User: How does an antibody hold a surface that sets acids, arginines and small greasy side chains next to one another? The target is an HTH gntR-type domain-containing protein from Actinomycetes, possibly a single domain of it.

Target: MSWPSRADRIKHDAAVLVWRQVADDLTADIRSGELPPGSRLPSELDLAEIYGVARVTIRRAVAELRKDGLVVVVHGRGTFVRDR

Starting Fv: VH: EVQLVQSGAEVKKPGESLKISCKGSGYDFTDDYIGWVRQMPGKGLEWMGIIYPPDGNTRYSPSFQGQVTISADKSITTAYLQWSSLKASDTAMYYCARETSDDIWALDYWGQGTLVTVSS VL: DIVMTQTPLSSPVTLGQPASISCRSSQSLQMGEGENFVSWLQQRPGQPPRLLIYKASTRFSGVPDRFSGSGAGTDFTLKISRVEAEDVGVYYCMQDLWLPPTFGGGTKVEIK

In silico complex, binder last:
């Protein structure tokens, strides 16, 4: 299931770094329940296309979600929203 | 050590199908992307597409979308590039290359190349 | 797509002298905290490409220190401080920050 484009949510010349904007957008989805516990995030390639950003930007954003305890990376399976 | 070993040279006629392979070793094949690069005789490098072997997700350069199929079989650590119907203009050297998930963001290891010759 | 423009197209150089290759991108390749996502490849005659430099200035493993990269934003340079016979070949800059990845047109280094 593919997500609609979110490229228009990103301000490339704003003071807030682009990877931070992506991380915050995904965090909002997780906290609102739009991405429920146990659900799988789109892949790195898919997220890059969804947001219209570089893959390195997505990787940094996801790393921040993991650091914040919001997701877990399951090797060979993908990235999943953590059960609280 | 990281190695990418490609299948051997091919001589084909227009309209024939072809599938060439790229076998990775010396690293966890499921950690990294595999990209394919074309080099036409006497010309520069052209990125064709990329695959993430764990989930098979692919992206193609617009110039190659619909022209080739990229696939992988992670159980044998092998990526593939295939044509359903070759054209003479497909005559080229084809490389696979690894793009690591490490903080490199480049094509760091390259296969030896597979020369494909398509002539009538 | 991001266009990578290399100059010169050919660089004949006297053995032991320096060589300098320029690459200009149509968009900035600088991200985040000042990292620049440009790599340089060497293709010796009859061989596959090999990685020399990544992230504009970091030498890949096993690459001699006579190769150095520099630049920021849209303008990047590869330098060979003292050209040796084995440095003959074609050099490409490449960006892999944005899909699709794109290459420069190449610069042929040759001994004159």
């Amino acid at each position: 299931m593919s997500w609609p484009s979110r490229a228009d949510r990103i301000k490339h010349d704003a003071a807030v770094l682009v990877w931070r904007q992506v991380a915050d957008d995904l965090t909002a989805d997780i906290r609102s329940g739009e991405l429920p516990p146990g659900s799988r995030l789109p892949s790195e390639l898919d997220l890059a296309e969804i947001y219209g950003v570089a893959r390195v930007t997505i990787r940094r954003a996801v790393a921040e979600l993991r650091k914040d305890g919001l997701v877990v990376v399951v090797h060979g399976r993908g990235t999943f929203v953590r059960d609280r | 050590e990281v190695q990418l070993v490609q299948s051997g040279a091919e001589v084909k006629k227009p309209g024939e199908s072809l599938k060439i392979s790229c076998k990775g070793s010396g690293y966890d094949f499921t950690d990294d992307y595999i990209g394919w690069v074309r080099q036409m005789p006497g010309k520069g490098l052209e990125w064709m597409g990329i695959i993430y072997p764990p989930d098979g997700n692919t992206r193609y350069s617009p110039s190659f979308q619909g022209q080739v199929t990229i696939s992988a079989d992670k159980s044998i650590t092998t990526a593939y590039l295939q044509w359903s119907s070759l054209k003479a203009s497909d005559t080229a050297m084809y490389y696979c290359a690894r793009e690591t998930s490490d903080d490199i963001w480049a094509l760091d290891y390259w296969g030896q190349g597979t020369l494909v010759t398509v002539s009538s | 797509d991001i266009v990578m423009t290399q100059t010169p197209l050919s660089s004949p150089v006297t053995l032991g002298q320096p060589a300098s290759i320029s690459c200009r991108s149509s968009q900035s390749l600088q991200m985040g905290e000042g990292e620049n996502f440009v790599s340089w490849l060497q293709q010796r005659p009859g061989q596959p490409p090999r990685l020399l430099i990544y992230k504009a200035s970091t030498r890949f493993s096993g690459v001699p220190d006579r190769f150095s990269g520099s630049g920021a934003g849209t303008d990047f340079t590869l330098k060979i401080s003292r050209v040796e016979a084995e440095d003959v070949g074609v050099y490409y800059c490449m960006q892999d920050l944005w899909l699709p990845p794109t290459f420069g047109g190449g610069t042929k280094v040759e001994i004159k």

Advisor: It has to pair each kind of charge with its opposite while shielding the nonpolar spots from water. All the structures and binding outcomes here are computed, and none is measured. Numbering runs sequentially along each chain, with antibody residues marked VH or VL.

User: Is the interaction likely to be reinforced by VH Y33R? This CDR-H1 tyrosine hydrogen-bonds to target E44 and rests against E44 and L45.

Advisor: No, it is predicted to be badly undermined, and the complex cannot be placed reliably. Arginine could pair with target E44, but it gives up the ring and may be repelled by nearby target R55 and R59.

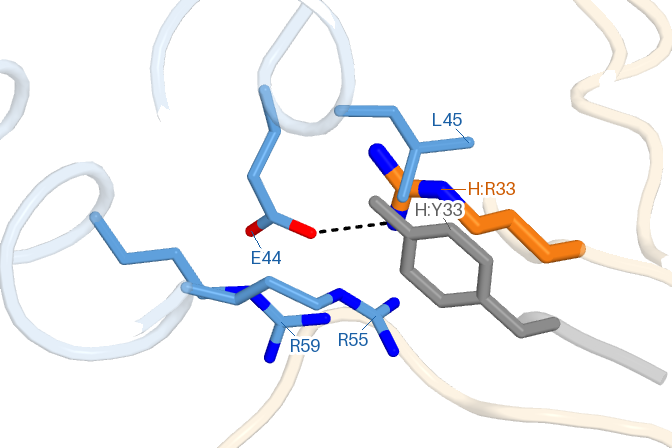
VH Y33R, with the old side chain gray, the new one orange, and target E44, L45, R55 and R59 blue. These views use one predicted model apiece and draw its polar contacts as dashes; a bond that most other predictions lack is treated as absent in the text.

User: Classify VH Y33R combined with VH I50Q and VL L97I: enhancing, neutral or detrimental? VH I50 in CDR-H2 grazes target L45 and R55, and VL L97 in CDR-L3 sits against target A54.

Advisor: Strongly detrimental to predicted affinity, with no dependable structure. VH Y33R is already damaging alone, so this says little about the other swaps.

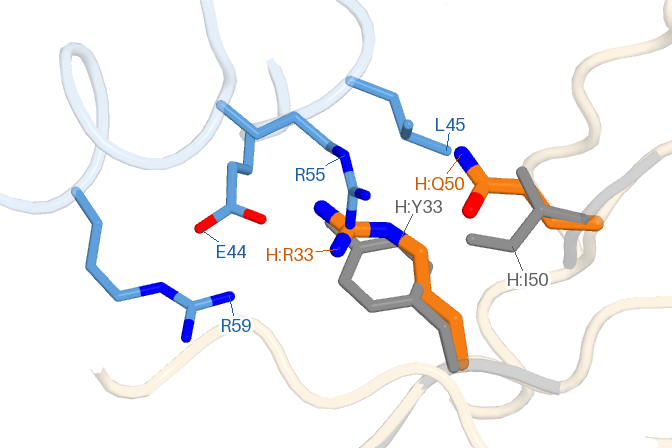
VH Y33R and I50Q laid onto the incumbent's pose, with target E44, L45, R55 and R59.

User: Suppose VH Y33W, which keeps an aromatic ring beside target E44 and L45, binds about as well as the incumbent. True or false?

Advisor: False; it is predicted to bind far worse. Its contacts are uncertain, but the larger indole may not fit, and it cannot put a hydrogen-bond donor where the hydroxyl sits.

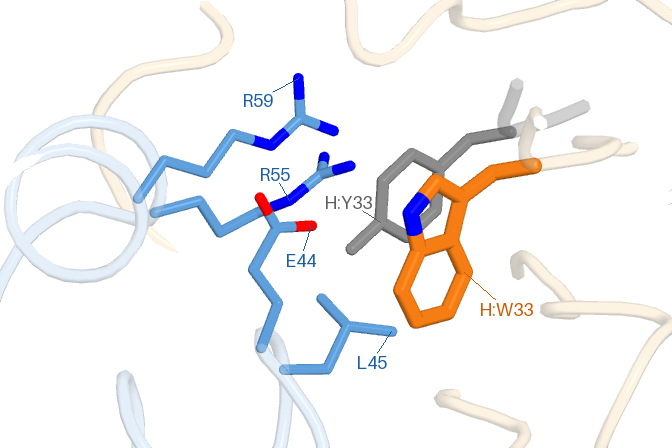
VH Y33W beside target E44, L45, R55 and R59.

User: Would VH Y33E, VH D102W and VL L97Y together strengthen the grip? They replace that same tyrosine, a CDR-H3 aspartate that brushes target R59, and the leucine against target A54.

Advisor: No, the modelled grip weakens greatly, and no clear binding arrangement emerges. An acid facing target E44 could be repelled, though the two bulky additions may also contribute.

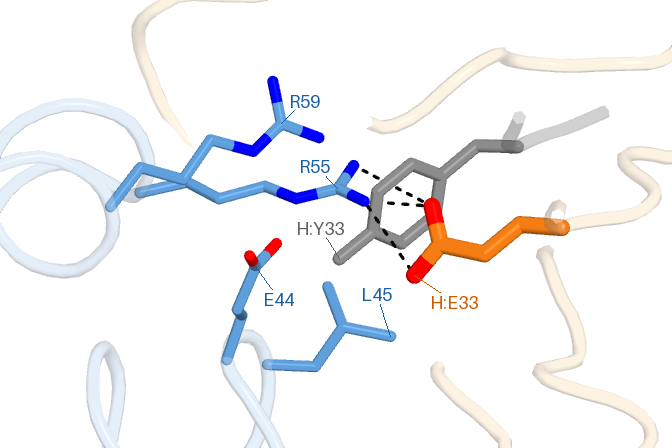
VH Y33E beside target E44, L45, R55 and R59.

User: Is affinity expected to increase with VH Y33F, VH W105F and VL W98M? Besides the tyrosine on target E44 and L45, these alter a CDR-H3 tryptophan lying across target R55, V56 and R59, and a CDR-L3 tryptophan covering target V53 and A54.

Advisor: No; a decrease is expected, and the geometry is unresolved. Losing the hydroxyl at VH 33 or shrinking either tryptophan could be responsible, and this candidate cannot separate them.

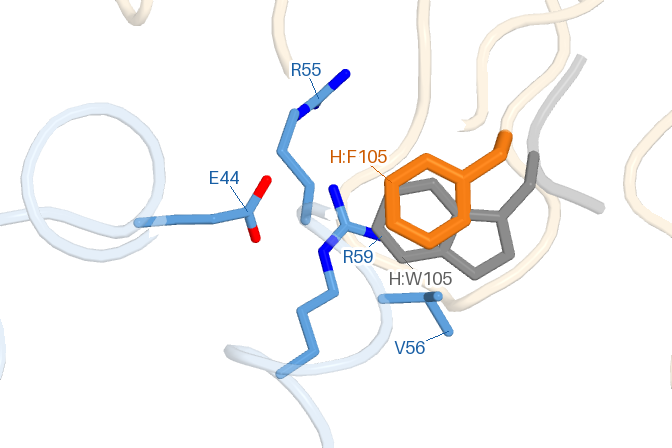
VH W105F beside target E44, R55, V56 and R59.

User: VL L99 in CDR-L3 only skims target L45 and R55. Is VL L99H likely to reinforce the interaction?

Advisor: No, the prediction has it severely undermined, without a trustworthy placement. A rigid, polar ring may suit this spot poorly, whereas leucine matches target L45 and the hydrocarbon stem of R55.

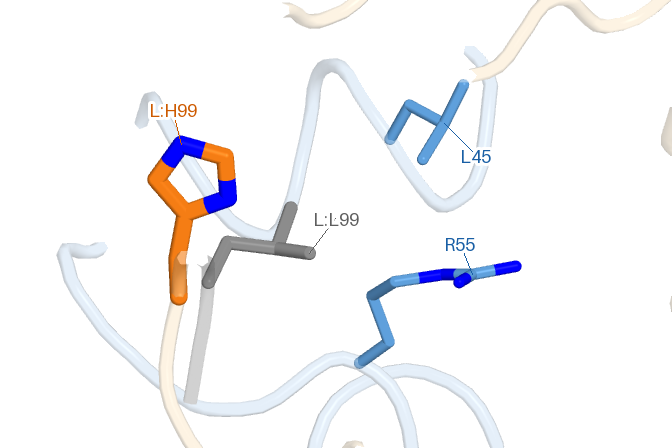
VL L99H beside target L45 and R55.

User: How would you classify VH R59S? This CDR-H2 arginine leans on target L45 and forms salt bridges with target D46 and E49.

Advisor: Highly detrimental, as computed. The new contacts cannot be read with confidence, but a short, neutral serine presumably leaves the acidic patch without its partner.

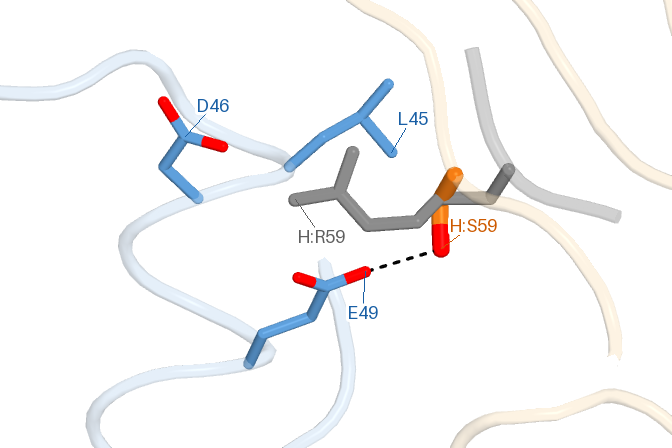
VH R59S beside target L45, D46 and E49.

User: VL F37 in CDR-L1 presses against target V56. True or false: VL F37R and the incumbent bind about equally.

Advisor: False; predicted binding is much worse, and the bound position is uncertain. Valine offers nothing to a charge, so arginine probably spoils a nonpolar contact.

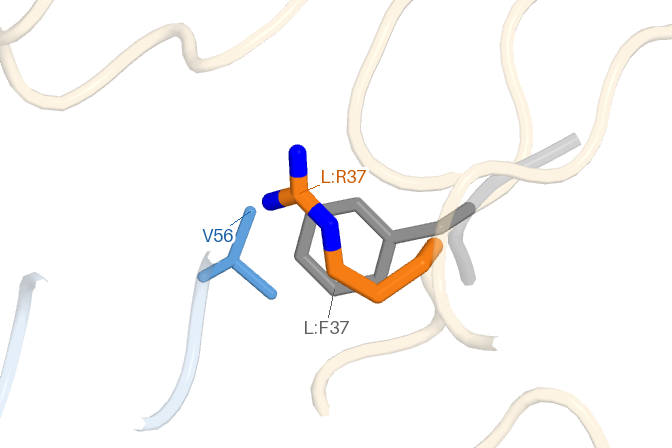
VL F37R beside target V56.

User: Would VH Y33H, a smaller polar ring in place of the tyrosine on target E44 and L45, tighten the hold?

Advisor: No, the modelled hold loosens sharply, again with no reliable structure. Histidine may be too short to reach target E44 and too polar to cover L45 well.

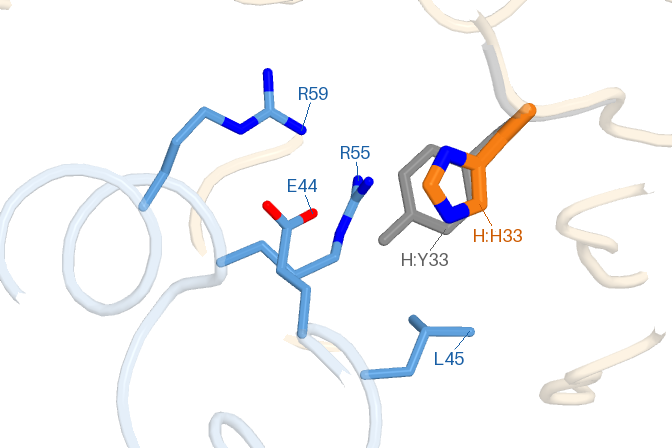
VH Y33H laid onto the incumbent's pose, with target E44, L45, R55 and R59.

User: Should affinity rise with VL L99P, at the leucine that skims target L45 and R55?

Advisor: No; it is expected to fall, though less than with histidine. The contacts are unsettled. Proline stays nonpolar, which may soften the loss, but it has less reach and constrains the loop.

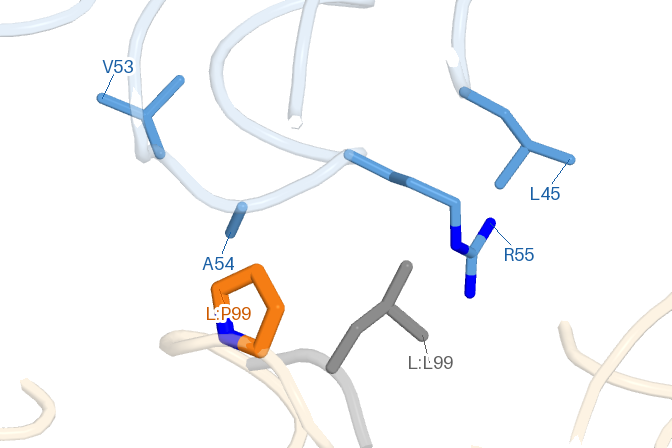
VL L99P beside target L45, V53, A54 and R55.

User: Are VH Y33F, E99R and D102I likely to reinforce binding? The tyrosine bonds to target E44, VH E99 in CDR-H3 forms a salt bridge with target R55, and VH D102 brushes target R59.

Advisor: No, predicted binding is heavily undermined, leaving no convincing complex. Turning a salt bridge into two facing arginines is a plausible cause, but the swaps are not separated here.

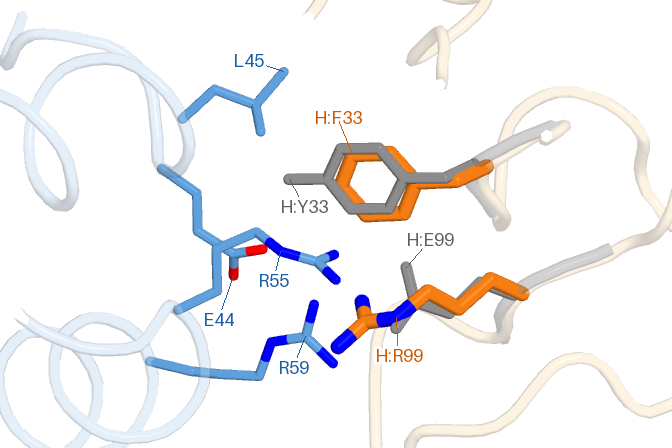
VH Y33F and E99R laid onto the incumbent's pose, with target E44, L45, R55 and R59.

User: Classify VL W98M alone, replacing the tryptophan over target V53 and A54.

Advisor: Enhancing, by prediction, so this candidate becomes the incumbent. Methionine keeps both contacts, and VL L99 now settles against target R55. A slimmer, flexible side chain may let the loop sit closer. The earlier loss with this swap therefore probably traces to VH Y33F, VH W105F or both.

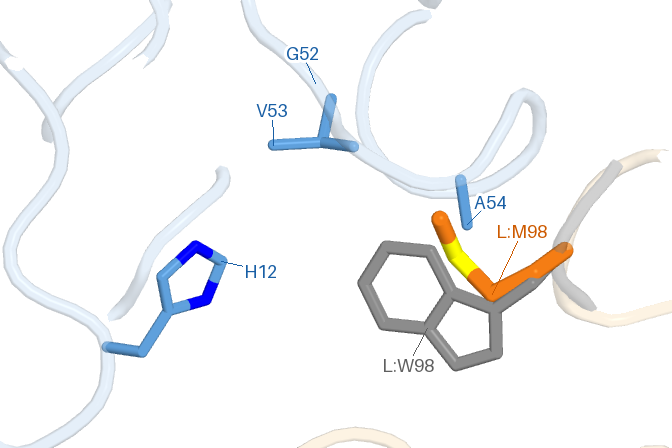
VL W98M beside target H12, G52, V53 and A54.

User: VL G32 in CDR-L1 has no lasting contact with the target. Is it true that adding VL G32D leaves binding about equal?

Advisor: False; it is predicted to bind better, and the swap is kept. The aspartate and its neighbour VL E33 both lie against target L17. The gain may come from widening the interface, since no new salt bridge appears.

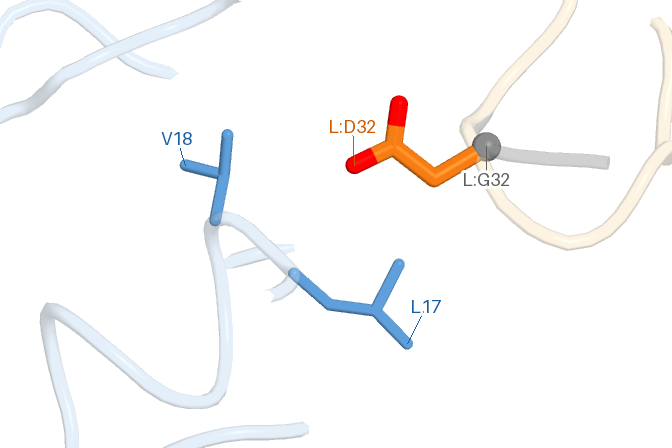
VL G32D beside target L17 and V18.

User: Would VH D55V strengthen the grip? This CDR-H2 aspartate only lightly meets target R40 and S43.

Advisor: No, the computed grip is far weaker than the incumbent's. Valine still grazes target R40 but not S43, and VH N57 no longer rests on target L45. The aspartate may hold the loop in shape or favourably offset the charge of target R40; its faint contacts alone don't explain so large a loss.

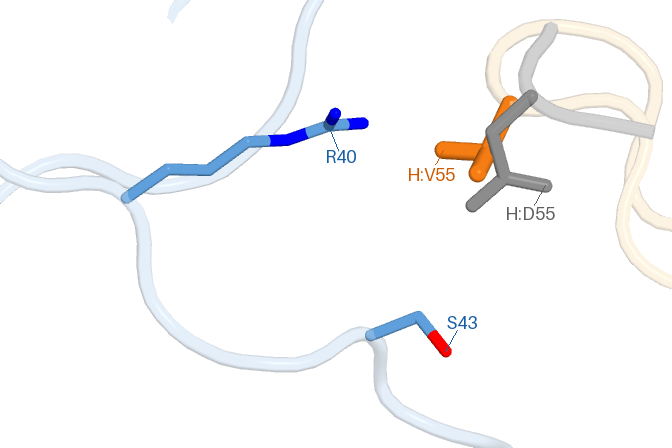
VH D55V beside target R40 and S43.

User: Are VH T30L, VH D102Q and VL P101L expected to increase affinity? The CDR-H1 threonine hydrogen-bonds to target H75, the aspartate brushes target R59, and the CDR-L3 proline makes no consistent contact.

Advisor: Yes, an increase is expected, and all three are carried forward. VH L30 only grazes target H75, VH Q102 has no stable contact, and VL L101 just reaches target R55. Elsewhere, VH R59 gains a hydrogen bond to the backbone of target L45, and VL K55 no longer sits near the like-charged target R60, although VL E33 leaves target L17. A subtle reseating may explain the gain, but no single swap can take credit.

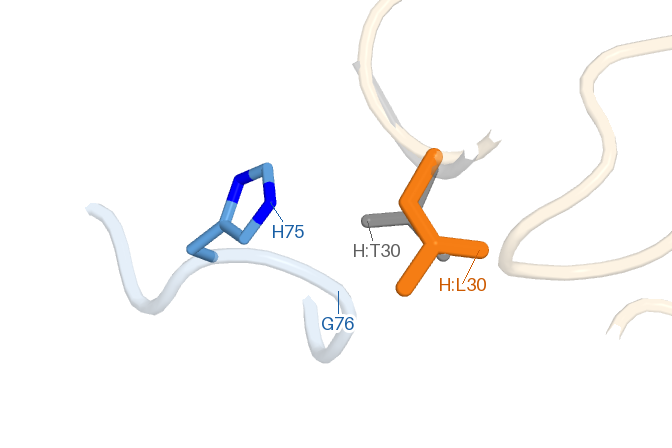
VH T30L beside target H75 and G76.

User: Is VL F37M, at the phenylalanine against target V56, likely to reinforce the interaction?

Advisor: No, predicted binding stays about as it is, so the incumbent stands. Methionine still covers target V56. VH L30 settles onto target H75 and VL E33 returns to target L17, while VH S101 loses its backbone hydrogen bond to target R59 and VL L97 leaves target A54. These shifts may cancel. Given the arginine result, nonpolar character seems to matter more here than the ring.

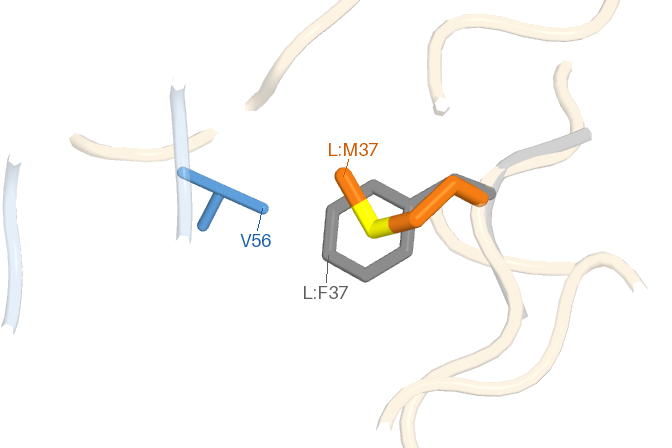
VL F37M beside target V56.

User: Which candidate is best overall?

Advisor: The one carrying VH T30L and D102Q with VL G32D, W98M and P101L. It is predicted to bind far better than the start, with a confidently modelled interface.

Its sequence: VH: EVQLVQSGAEVKKPGESLKISCKGSGYDFLDDYIGWVRQMPGKGLEWMGIIYPPDGNTRYSPSFQGQVTISADKSITTAYLQWSSLKASDTAMYYCARETSQDIWALDYWGQGTLVTVSS VL: DIVMTQTPLSSPVTLGQPASISCRSSQSLQMDEGENFVSWLQQRPGQPPRLLIYKASTRFSGVPDRFSGSGAGTDFTLKISRVEAEDVGVYYCMQDLMLPLTFGGGTKVEIK

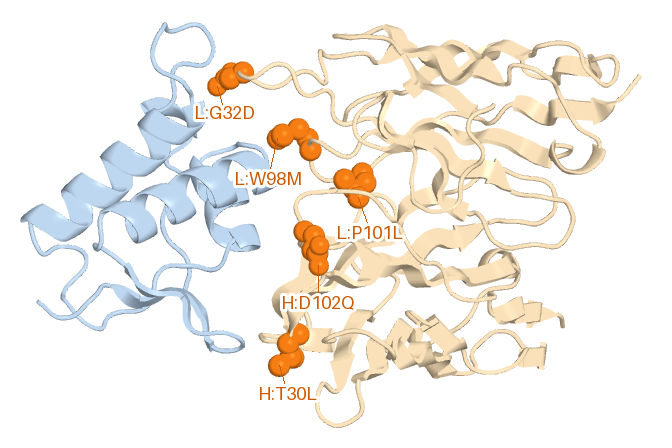
The whole final complex, with the target pale blue, the binder pale orange and side chains that differ from the start as orange spheres.

User: What does this target want from a binder?

Advisor: The predictions favor tyrosine at VH 33, bonding to target E44 and lying against L45 and R55, and arginine at VH 59, facing target D46 and E49. In the final model, acids answer the target's arginines: VH E99 meets R55, and VL E33 and E35 meet R60. VH W105 spans target R55, V56 and R59, while VH D28, N57 and S101 add hydrogen bonds, though none of these acids or supporting residues is tested alone.

Nonpolar spots appear to prefer methionine over tryptophan at VL 98, leucine at VL 99, and phenylalanine or methionine at VL 37. Aspartate is favored at VH 55 and at VL 32, where it finally touches target L17 and hydrogen-bonds to the backbone of V18.

The predictions argue against replacing VH Y33 even with another ring, removing the arginine opposite the acidic patch, or putting a positive charge against target V56. They also warn against treating a light contact as dispensable, as VH D55 and VL L99 show.